Scientist: How does an antibody grip a surface where greasy side chains lie among charges and exposed backbone? That is the problem at this site on an Enterococcus protein, the integron-associated effector binding protein domain-containing protein.

The target sequence is: MSFNIEHLDNEVITGKQYKFAIPKTPEDFAEVNNQKLEILPTEKKSIRAIIINDPDESNGTYKYFVEDSEGNRTFTLQTGDYAVFTGPWETLADIDNFIGASYGELYQSPEYEIGGTNNIQLLDFENKKIILKLPAVSK

The starting antibody Fv is: VH: EVQLVQSGAEVKKPGESLKISCKGSGYTFTEYEIGWVRQMPGKGLEWMGIILPDVGHTRYSPSFQGQVTISADKSITTAYLQWSSLKASDTAMYYCARYNEDRGLDYWGQGTLVTVSS VL: DIVMTQTPLSSPVTLGQPASISCRSSQSLLENDGTNLLSWLQQRPGQPPRLLIYDASTRFSGVPDRFSGSGAGTDFTLKISRVEAEDVGVYYCMQYLKMPLTFGGGTKVEIK

Backbone model:
């Protein structure tokens, strides 16, 4: 329902990158979540993941970047303001619903608009919390 | 065409410093990481580390962490490999190579032979 | 670190005959999109390495079709269908799934 604004500085992170089909149906979401369960390092307390969407690449996929010091890829987090949403989760489907609701709230904001297509997810496996950071710019 | 052109051969004594270069052309230099690979005489290939020239972000192989410095100057499309104090065991061929996340090390420099002897 | 093991160490081949080089990784190199992050490099005598094959089986630009790669997961093969004099050199597999990047020990192809 409410969110705070956080300013993030430019940061280069290293990680492993995965490619998933953009889900359109509930069955698509479930399939992607089954694939994510195979790769998420749930033995860790928490992870940082980035959803990378390229609006100029109409290939029906998105990239899921999981921060990992041994990863073969890099990603540069863009400097700027981010709308920060925090919520609980039990399943990956709960995370999907939370993301959708968070974008909906930002879209309806009178003060801010969506400032980009990538999003930052801090998944806390110990406390079952997600912190979602969405690029935001002032209207 | 993509090219990586390295600086010429070096003959040095132990304890001396050295900085060798790798100049890239034929592509957008800041879009690709540049890696450094050592080949000791008669031996295989060893990855030393990598740099993203746009921001200067580096990663080192654990075997080379603290032993060398990798840097870049994007204004002249050049990456560098540097020793503060050479050892005889640093005698080797050193290659730069462009890192492509989908292909690995796709374009290679011609190599720089470094000979360190008293 | 992912350990890459090549066999044979040396492959003497009669000119015009096939050669086959094996590479094994200590971990699967398969990504979830079905790609295998393995490349093959050729180093001719006195020359830098050059990329032959990436994604286990895709030939790099300018590489003759007598070179082919196959395999998945942990087991990979480079084949030269008809060895030519210019194919003499050392061949390396390399994984690029995880840092540090790691190479096989090399296979020397030579004409007997």
């Amino acid at each position: 329902m409410s969110f705070n604004i956080e300013h993030l500085d430019n940061e280069v992170i290293t990680g492993k990158q995965y490619k998933f089909a953009i889900p359109k149906t509930p069955e698509d979401f479930a399939e992607v979540n089954n694939q994510k369960l195979e790769i998420l390092p749930t033995e860790k307390k928490s992870i940082r993941a980035i959803i990378i969407n390229d609006p100029d690449e109409s290939n029906g996929t998105y990239k899921y970047f999981v921060e990992d010091s041994e990863g073969n890829r890099t990603f540069t987090l863009q400097t700027g303001d981010y709308a920060v949403f925090t919520g609980p989760w039990e399943t990956l489907a709960d995370i999907d619903n939370f993301i959708g609701a968070s974008y909906g709230e930002l879209y309806q904001s009178p003060e801010y608009e969506i400032g980009g297509t990538n999003n930052i997810q801090l998944l806390d496996f110990e406390n079952k919390k997600i912190i979602l950071k969405l690029p935001a710019v002032s209207k | 065409e993509v090219q990586l052109v390295q600086s010429g051969a070096e003959v040095k004594k132990p304890g001396e410093s050295l900085k060798i270069s790798c100049k890239g052309s034929g592509y957008t230099f800041t879009e690709y990481e540049i890696g450094w690979v050592r080949q000791m005489p008669g031996k295989g290939l060893e990855w030393m580390g990598i740099i993203l020239p746009d921001v200067g972000h580096t990663r080192y192989s654990p075997s080379f962490q603290g032993q060398v410095t990798i840097s870049a100057d994007k204004s002249i499309t050049t990456a560098y490999l540097q020793w503060s104090s050479l050892k005889a065991s640093d005698t080797a061929m050193y290659y730069c190579a462009r890192y492509n996340e989908d292909r690995g090390l796709d374009y290679w420099g011609q190599g720089t032979l470094v000979t360190v002897s008293s | 670190d992912i350990v890459m093991t090549q066999t044979p160490l040396s492959s003497p081949v009669t000119l015009g005959q096939p050669a086959s080089i094996s590479c094994r990784s200590s971990q699967s190199l398969l990504e979830n999109d079905g790609t295998n992050l393995l490349s093959w490099l050729q180093q001719r005598p006195g020359q830098p390495p050059r990329l032959l094959i990436y994604d286990a089986s895709t030939r790099f630009s300018g590489v003759p079709d007598r070179f082919s790669g196959s395999g998945a997961g942990t087991d990979f093969t480079l084949k030269i269908s008809r060895v030519e004099a210019e194919d003499v050199g050392v061949y390396y597999c390399m994984q690029y799934l995880k840092m540090p990047l790691t190479f096989g020990g090399g296979t020397k192809v030579e004409i007997k």

Colleague: Every structure and binding effect here is a computed judgment, with nothing measured. Numbering is sequential along each chain. Binder residues carry HC or LC, for heavy or light chain, and all others are the target's. Each round builds on the incumbent, the best design so far.

Scientist: Is LC M99V harmful or helpful?

Colleague: Neither, by prediction, so the start remains the incumbent. LC Met99 in CDR-L3 rests against Asn72 and makes a backbone-to-backbone hydrogen bond with Glu70. Valine loses the packing but keeps the bond, suggesting that this packing is dispensable.

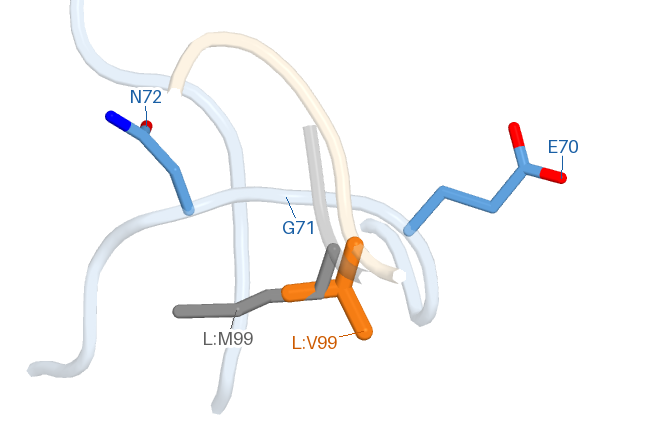
LC M99V, with the old side chain gray, the new one orange, and target Glu70, Gly71 and Asn72 blue. These views use one predicted model apiece and draw its polar contacts as dashes; the discussion ignores those that don't recur across predictions.

Scientist: Should I expect HC H57F to boost binding?

Colleague: No, expect about the same, and histidine stays. HC His57 in CDR-H2 touches Val12, while phenylalanine also reaches Thr14 and Thr74. Losses elsewhere may offset that: HC Glu101's hydrogen bond to the Thr74 backbone and LC Glu31's salt bridge with Arg73 both disappear.

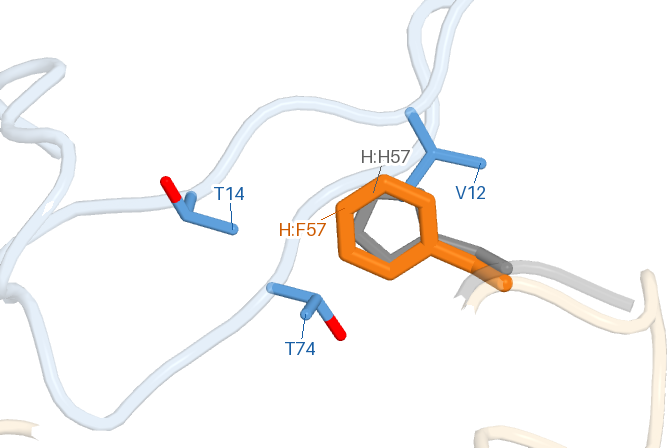
HC H57F beside target Val12, Thr14 and Thr74.

Scientist: Is binding increased, decreased or unchanged with LC M99H?

Colleague: Decreased sharply, in the prediction. No reliable pose emerges to compare with methionine's Glu70 and Asn72 contacts. Since valine is tolerated, I infer that a rigid, polar ring fits poorly against this target loop.

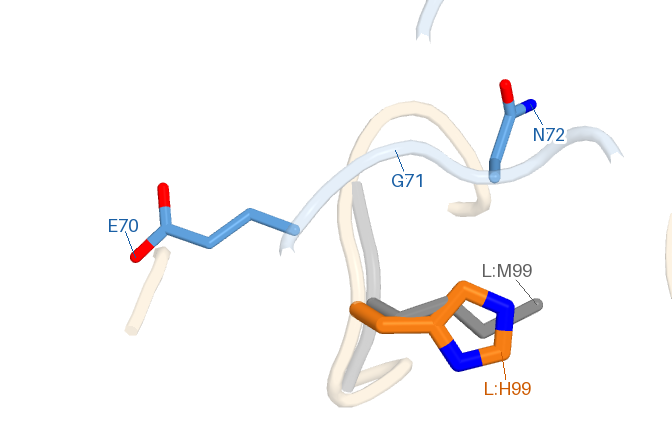
LC M99H with target Glu70, Gly71 and Asn72.

Scientist: How does LC N32F stack up against the incumbent?

Colleague: Roughly level in predicted binding, so it isn't kept. LC Asn32 in CDR-L1 lies against Tyr18 and hydrogen-bonds to the Lys19 backbone. Phenylalanine gives up that bond and spreads across Tyr18, Phe20, Gln35, Glu38 and Ile39, while LC Glu31 loses its bridge to Arg73. The wider packing may only repay the polar losses.

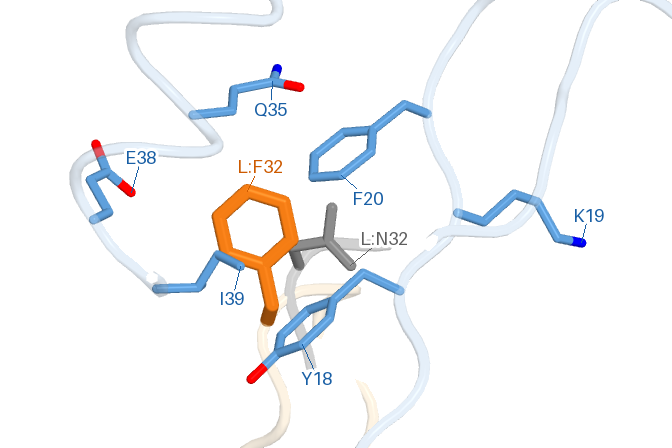
LC N32F among target Tyr18, Lys19, Phe20, Gln35, Glu38 and Ile39.

Scientist: If HC L52Q were the only difference, would binding remain the same?

Colleague: No, it is predicted to fall steeply. HC Leu52 in CDR-H2 only grazes Thr74, yet the glutamine variant cannot be placed with confidence. So slight a contact doesn't explain the drop; perhaps leucine supports the shape of its own loop.

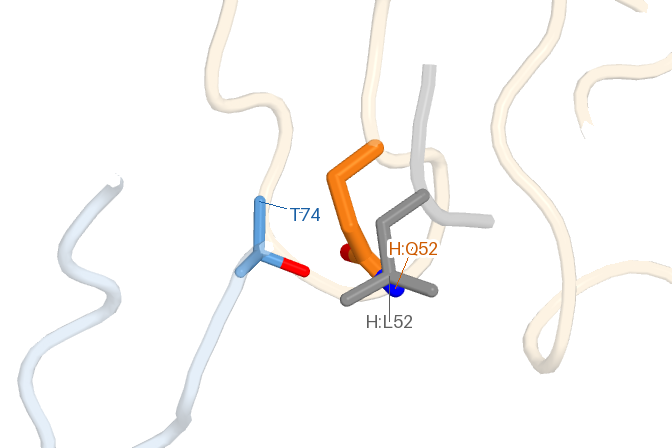
HC L52Q near target Thr74.

Scientist: Does HC E101D help or harm?

Colleague: It harms modelled binding badly. HC Glu101 in CDR-H3 lies along Arg73, forms a salt bridge with it and hydrogen-bonds to the Thr74 backbone. Aspartate preserves the charge but yields no dependable pose. Being a carbon shorter, it may not reach those partners.

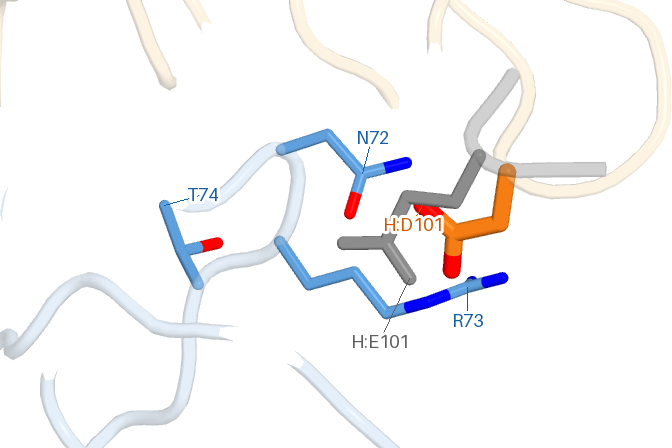
HC E101D laid onto the earlier design's pose, with target Asn72, Arg73 and Thr74.

Scientist: Is a boost likely from HC R59N?

Colleague: No, expect a large decline. HC Arg59 in CDR-H2 leans on Thr14 and hydrogen-bonds to the Gly71 backbone. With asparagine the docking becomes uncertain. It can still donate hydrogen bonds, but probably lacks the length to do both jobs.

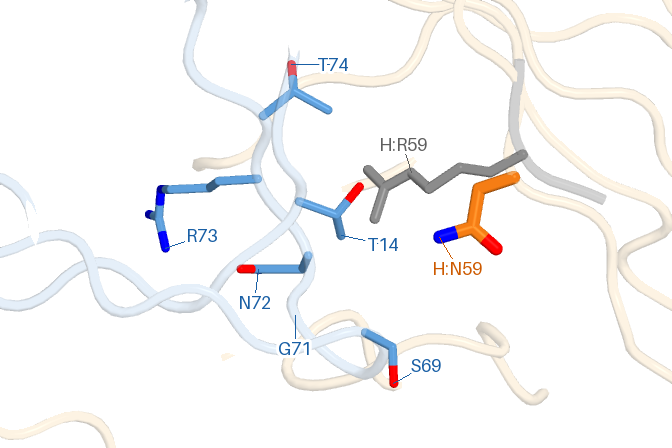
HC R59N with target Thr14, Gly71 and their neighbours.

Scientist: How would you classify the effect of HC E33Y?

Colleague: Predicted binding is greatly decreased. HC Glu33 in CDR-H1 merely brushes Thr74, and tyrosine leaves no convincing complex. The contacts offer little explanation, though a bulky ring might crowd the interface.

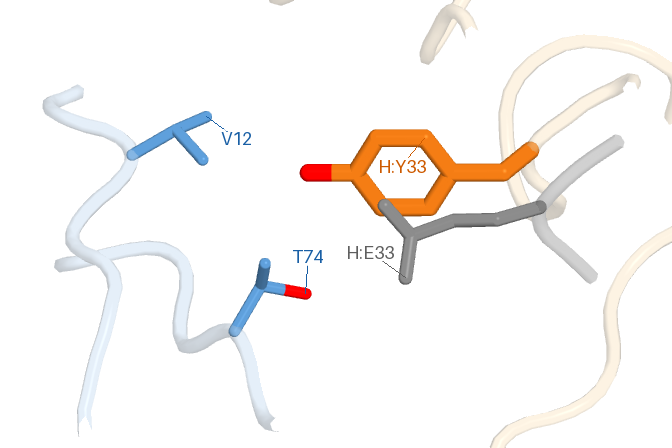
HC E33Y near target Val12 and Thr74.

Scientist: Where does LC N32L stand against the incumbent?

Colleague: Ahead in predicted binding, and it becomes the incumbent. Leucine trades asparagine's bond to the Lys19 backbone for hydrophobic contact with Tyr18, Phe20 and Ile39. It gains despite losing HC Glu101's bond to Thr74 and LC Glu31's bridge to Arg73. Unlike phenylalanine, it doesn't press on polar Gln35 and Glu38, which may make it the better fit.

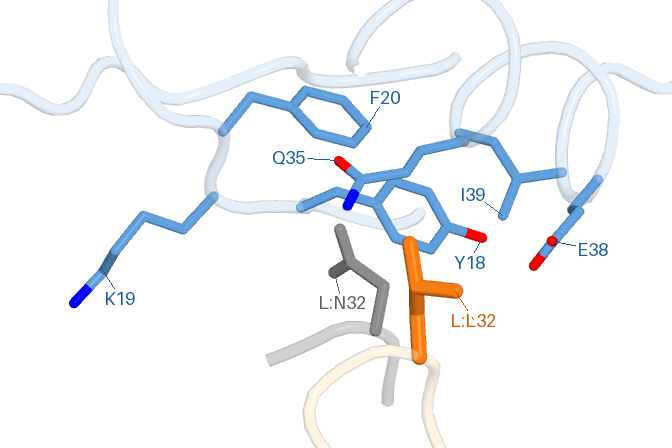
LC N32L among target Tyr18, Lys19, Phe20, Gln35, Glu38 and Ile39.

Scientist: With HC Y99E as the only further change, would binding hold steady?

Colleague: No, the computed drop is large. HC Tyr99 in CDR-H3 hydrogen-bonds to the Asn72 backbone, and the glutamate variant has no trustworthy pose. A shorter, charged side chain probably cannot replace the ring and its hydroxyl.

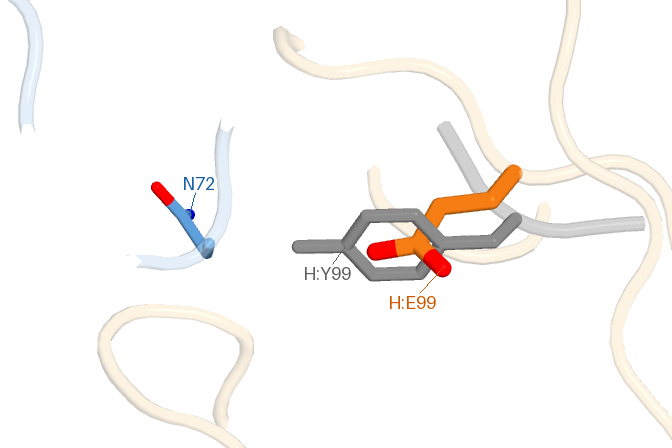
HC Y99E beside target Asn72.

Scientist: Is HC E101D + LC M99H helpful or harmful?

Colleague: Very harmful, the prediction says. In the incumbent, HC Glu101 touches Arg73 and LC Met99 engages Glu70 and Asn72; the variant has no well-defined placement. Each substitution fares badly alone, and there is no sign that they compensate for each other.

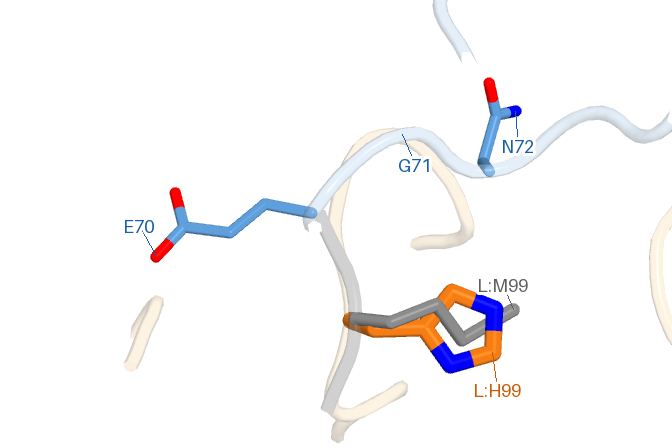
LC M99H, from the paired substitutions, with target Glu70, Gly71 and Asn72.

Scientist: Should I expect a boost from HC H57F on this incumbent?

Colleague: Yes, a boost is predicted, and it is carried forward. Phenylalanine again extends histidine's Val12 contact to Thr14 and Thr74, whose methyl groups suit a nonpolar ring, although HC Val55 slips off Val12. The polar contacts it cost earlier are already absent with LC Leu32, which may be why the packing now pays.

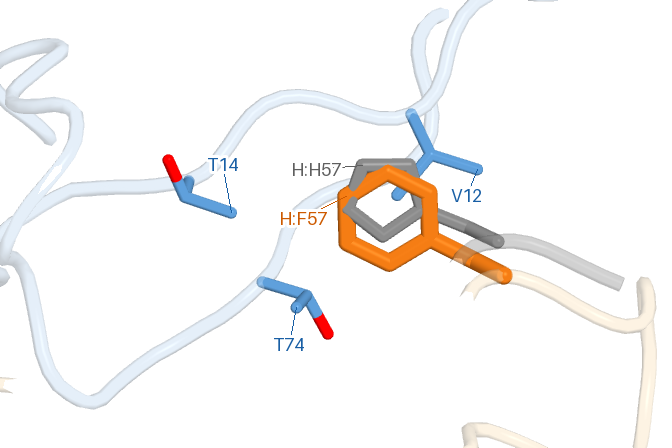
HC H57F against target Val12, Thr14 and Thr74.

Scientist: Does HC Y99R + LC M99V leave binding increased, decreased or unchanged?

Colleague: Heavily decreased, as modelled. The pose is too uncertain to trace HC Tyr99's former bond to Asn72 or LC Met99's contacts with Glu70 and Asn72. Valine's earlier tolerance and glutamate's poor showing in place of tyrosine cast suspicion on HC Y99R, but this round doesn't isolate it.

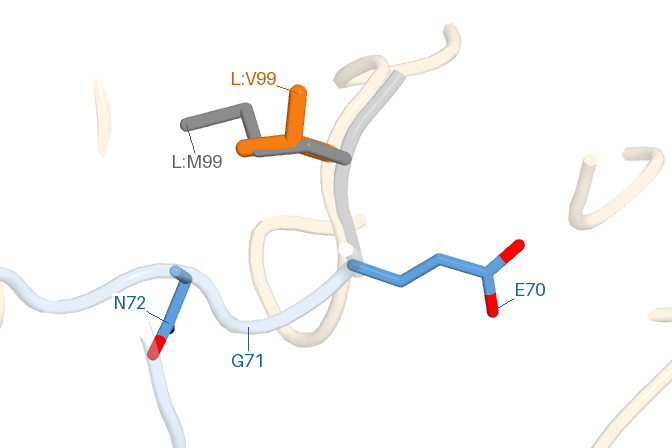
LC M99V, from the paired substitutions, with target Glu70, Gly71 and Asn72.

Scientist: How does LC L97H compare with the incumbent?

Colleague: It is predicted to be ahead, and takes over. LC Leu97 in CDR-L3 only skims Lys16, Glu70 and Asn72. Histidine hydrogen-bonds to Lys16 through both backbone and side chain. An uncharged histidine ring can accept a bond from lysine, so it plausibly suits this polar corner better.

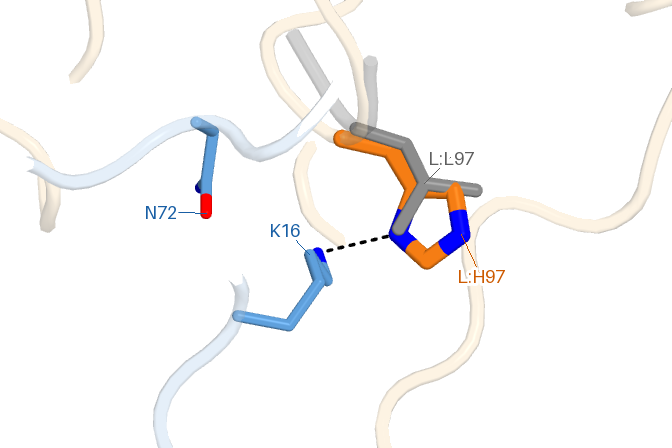
LC L97H with target Lys16 and Asn72.

Scientist: If only HC F57W differed, would binding stay the same?

Colleague: No, it is expected to decrease, so phenylalanine stays. Tryptophan covers the same Val12, Thr14 and Thr74, and LC Lys98 even gains packing and a salt bridge with Glu70. The contacts don't account for the decline; the larger ring may fit less comfortably.

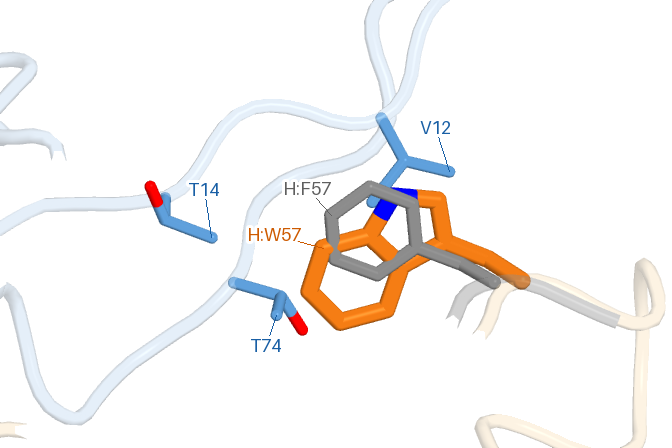
HC F57W beside target Val12, Thr14 and Thr74.

Scientist: Does LC L30Q + LC K98R harm or help?

Colleague: It helps predicted binding, and both are kept. LC position 30 in CDR-L1 has no lasting target contact with either residue. In CDR-L3, LC Lys98 hardly meets Glu70 and Asn72, whereas arginine forms salt bridges with Asp68 and Glu70. Its broad charged group seems suited to that acidic loop, but neither substitution appears alone, so the gain belongs to the pair.

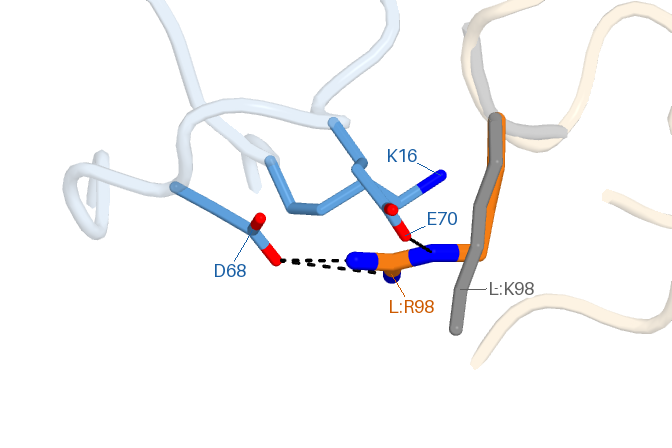
LC K98R with target Lys16, Asp68 and Glu70.

Scientist: Which design is best overall?

Colleague: The one carrying HC H57F + LC L30Q + LC N32L + LC L97H + LC K98R. It has a confidently modelled interface and is predicted to bind far better than the start.

Its sequence is: VH: EVQLVQSGAEVKKPGESLKISCKGSGYTFTEYEIGWVRQMPGKGLEWMGIILPDVGFTRYSPSFQGQVTISADKSITTAYLQWSSLKASDTAMYYCARYNEDRGLDYWGQGTLVTVSS VL: DIVMTQTPLSSPVTLGQPASISCRSSQSLQELDGTNLLSWLQQRPGQPPRLLIYDASTRFSGVPDRFSGSGAGTDFTLKISRVEAEDVGVYYCMQYHRMPLTFGGGTKVEIK

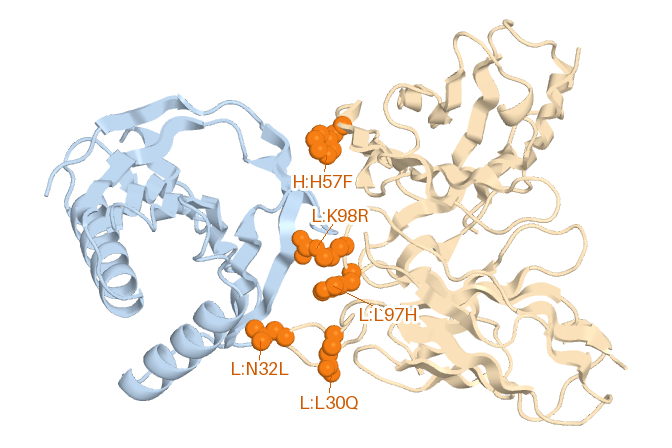
The whole final complex, with the target pale blue, the binder pale orange and side chains that differ from the start as orange spheres.

Scientist: So what does this target want from a binder?

Colleague: The predictions favor nonpolar side chains of matched size on its hydrophobic patches: LC Leu32 against Tyr18, Phe20 and Ile39, and, with that leucine present, HC Phe57 over Val12, Thr14 and Thr74. Larger rings do less well at either position.

For the target's charges, they favor complementary partners: LC His97 and LC Glu31 at Lys16, HC Glu101 and HC Asp102 at Arg73, and LC Arg98, seen only alongside LC Gln30, at Asp68 and Glu70. HC Arg59, HC Tyr99 and the backbones of LC Tyr96 and LC Met99 hydrogen-bond to the loop from Glu70 to Asn72.

They argue against shortening HC Arg59 or HC Glu101, swapping HC Tyr99 for a charged residue, or putting histidine at LC position 99. They also disfavor glutamine for HC Leu52 and tyrosine for HC Glu33, so a residue that scarcely touches this target is not necessarily free to change.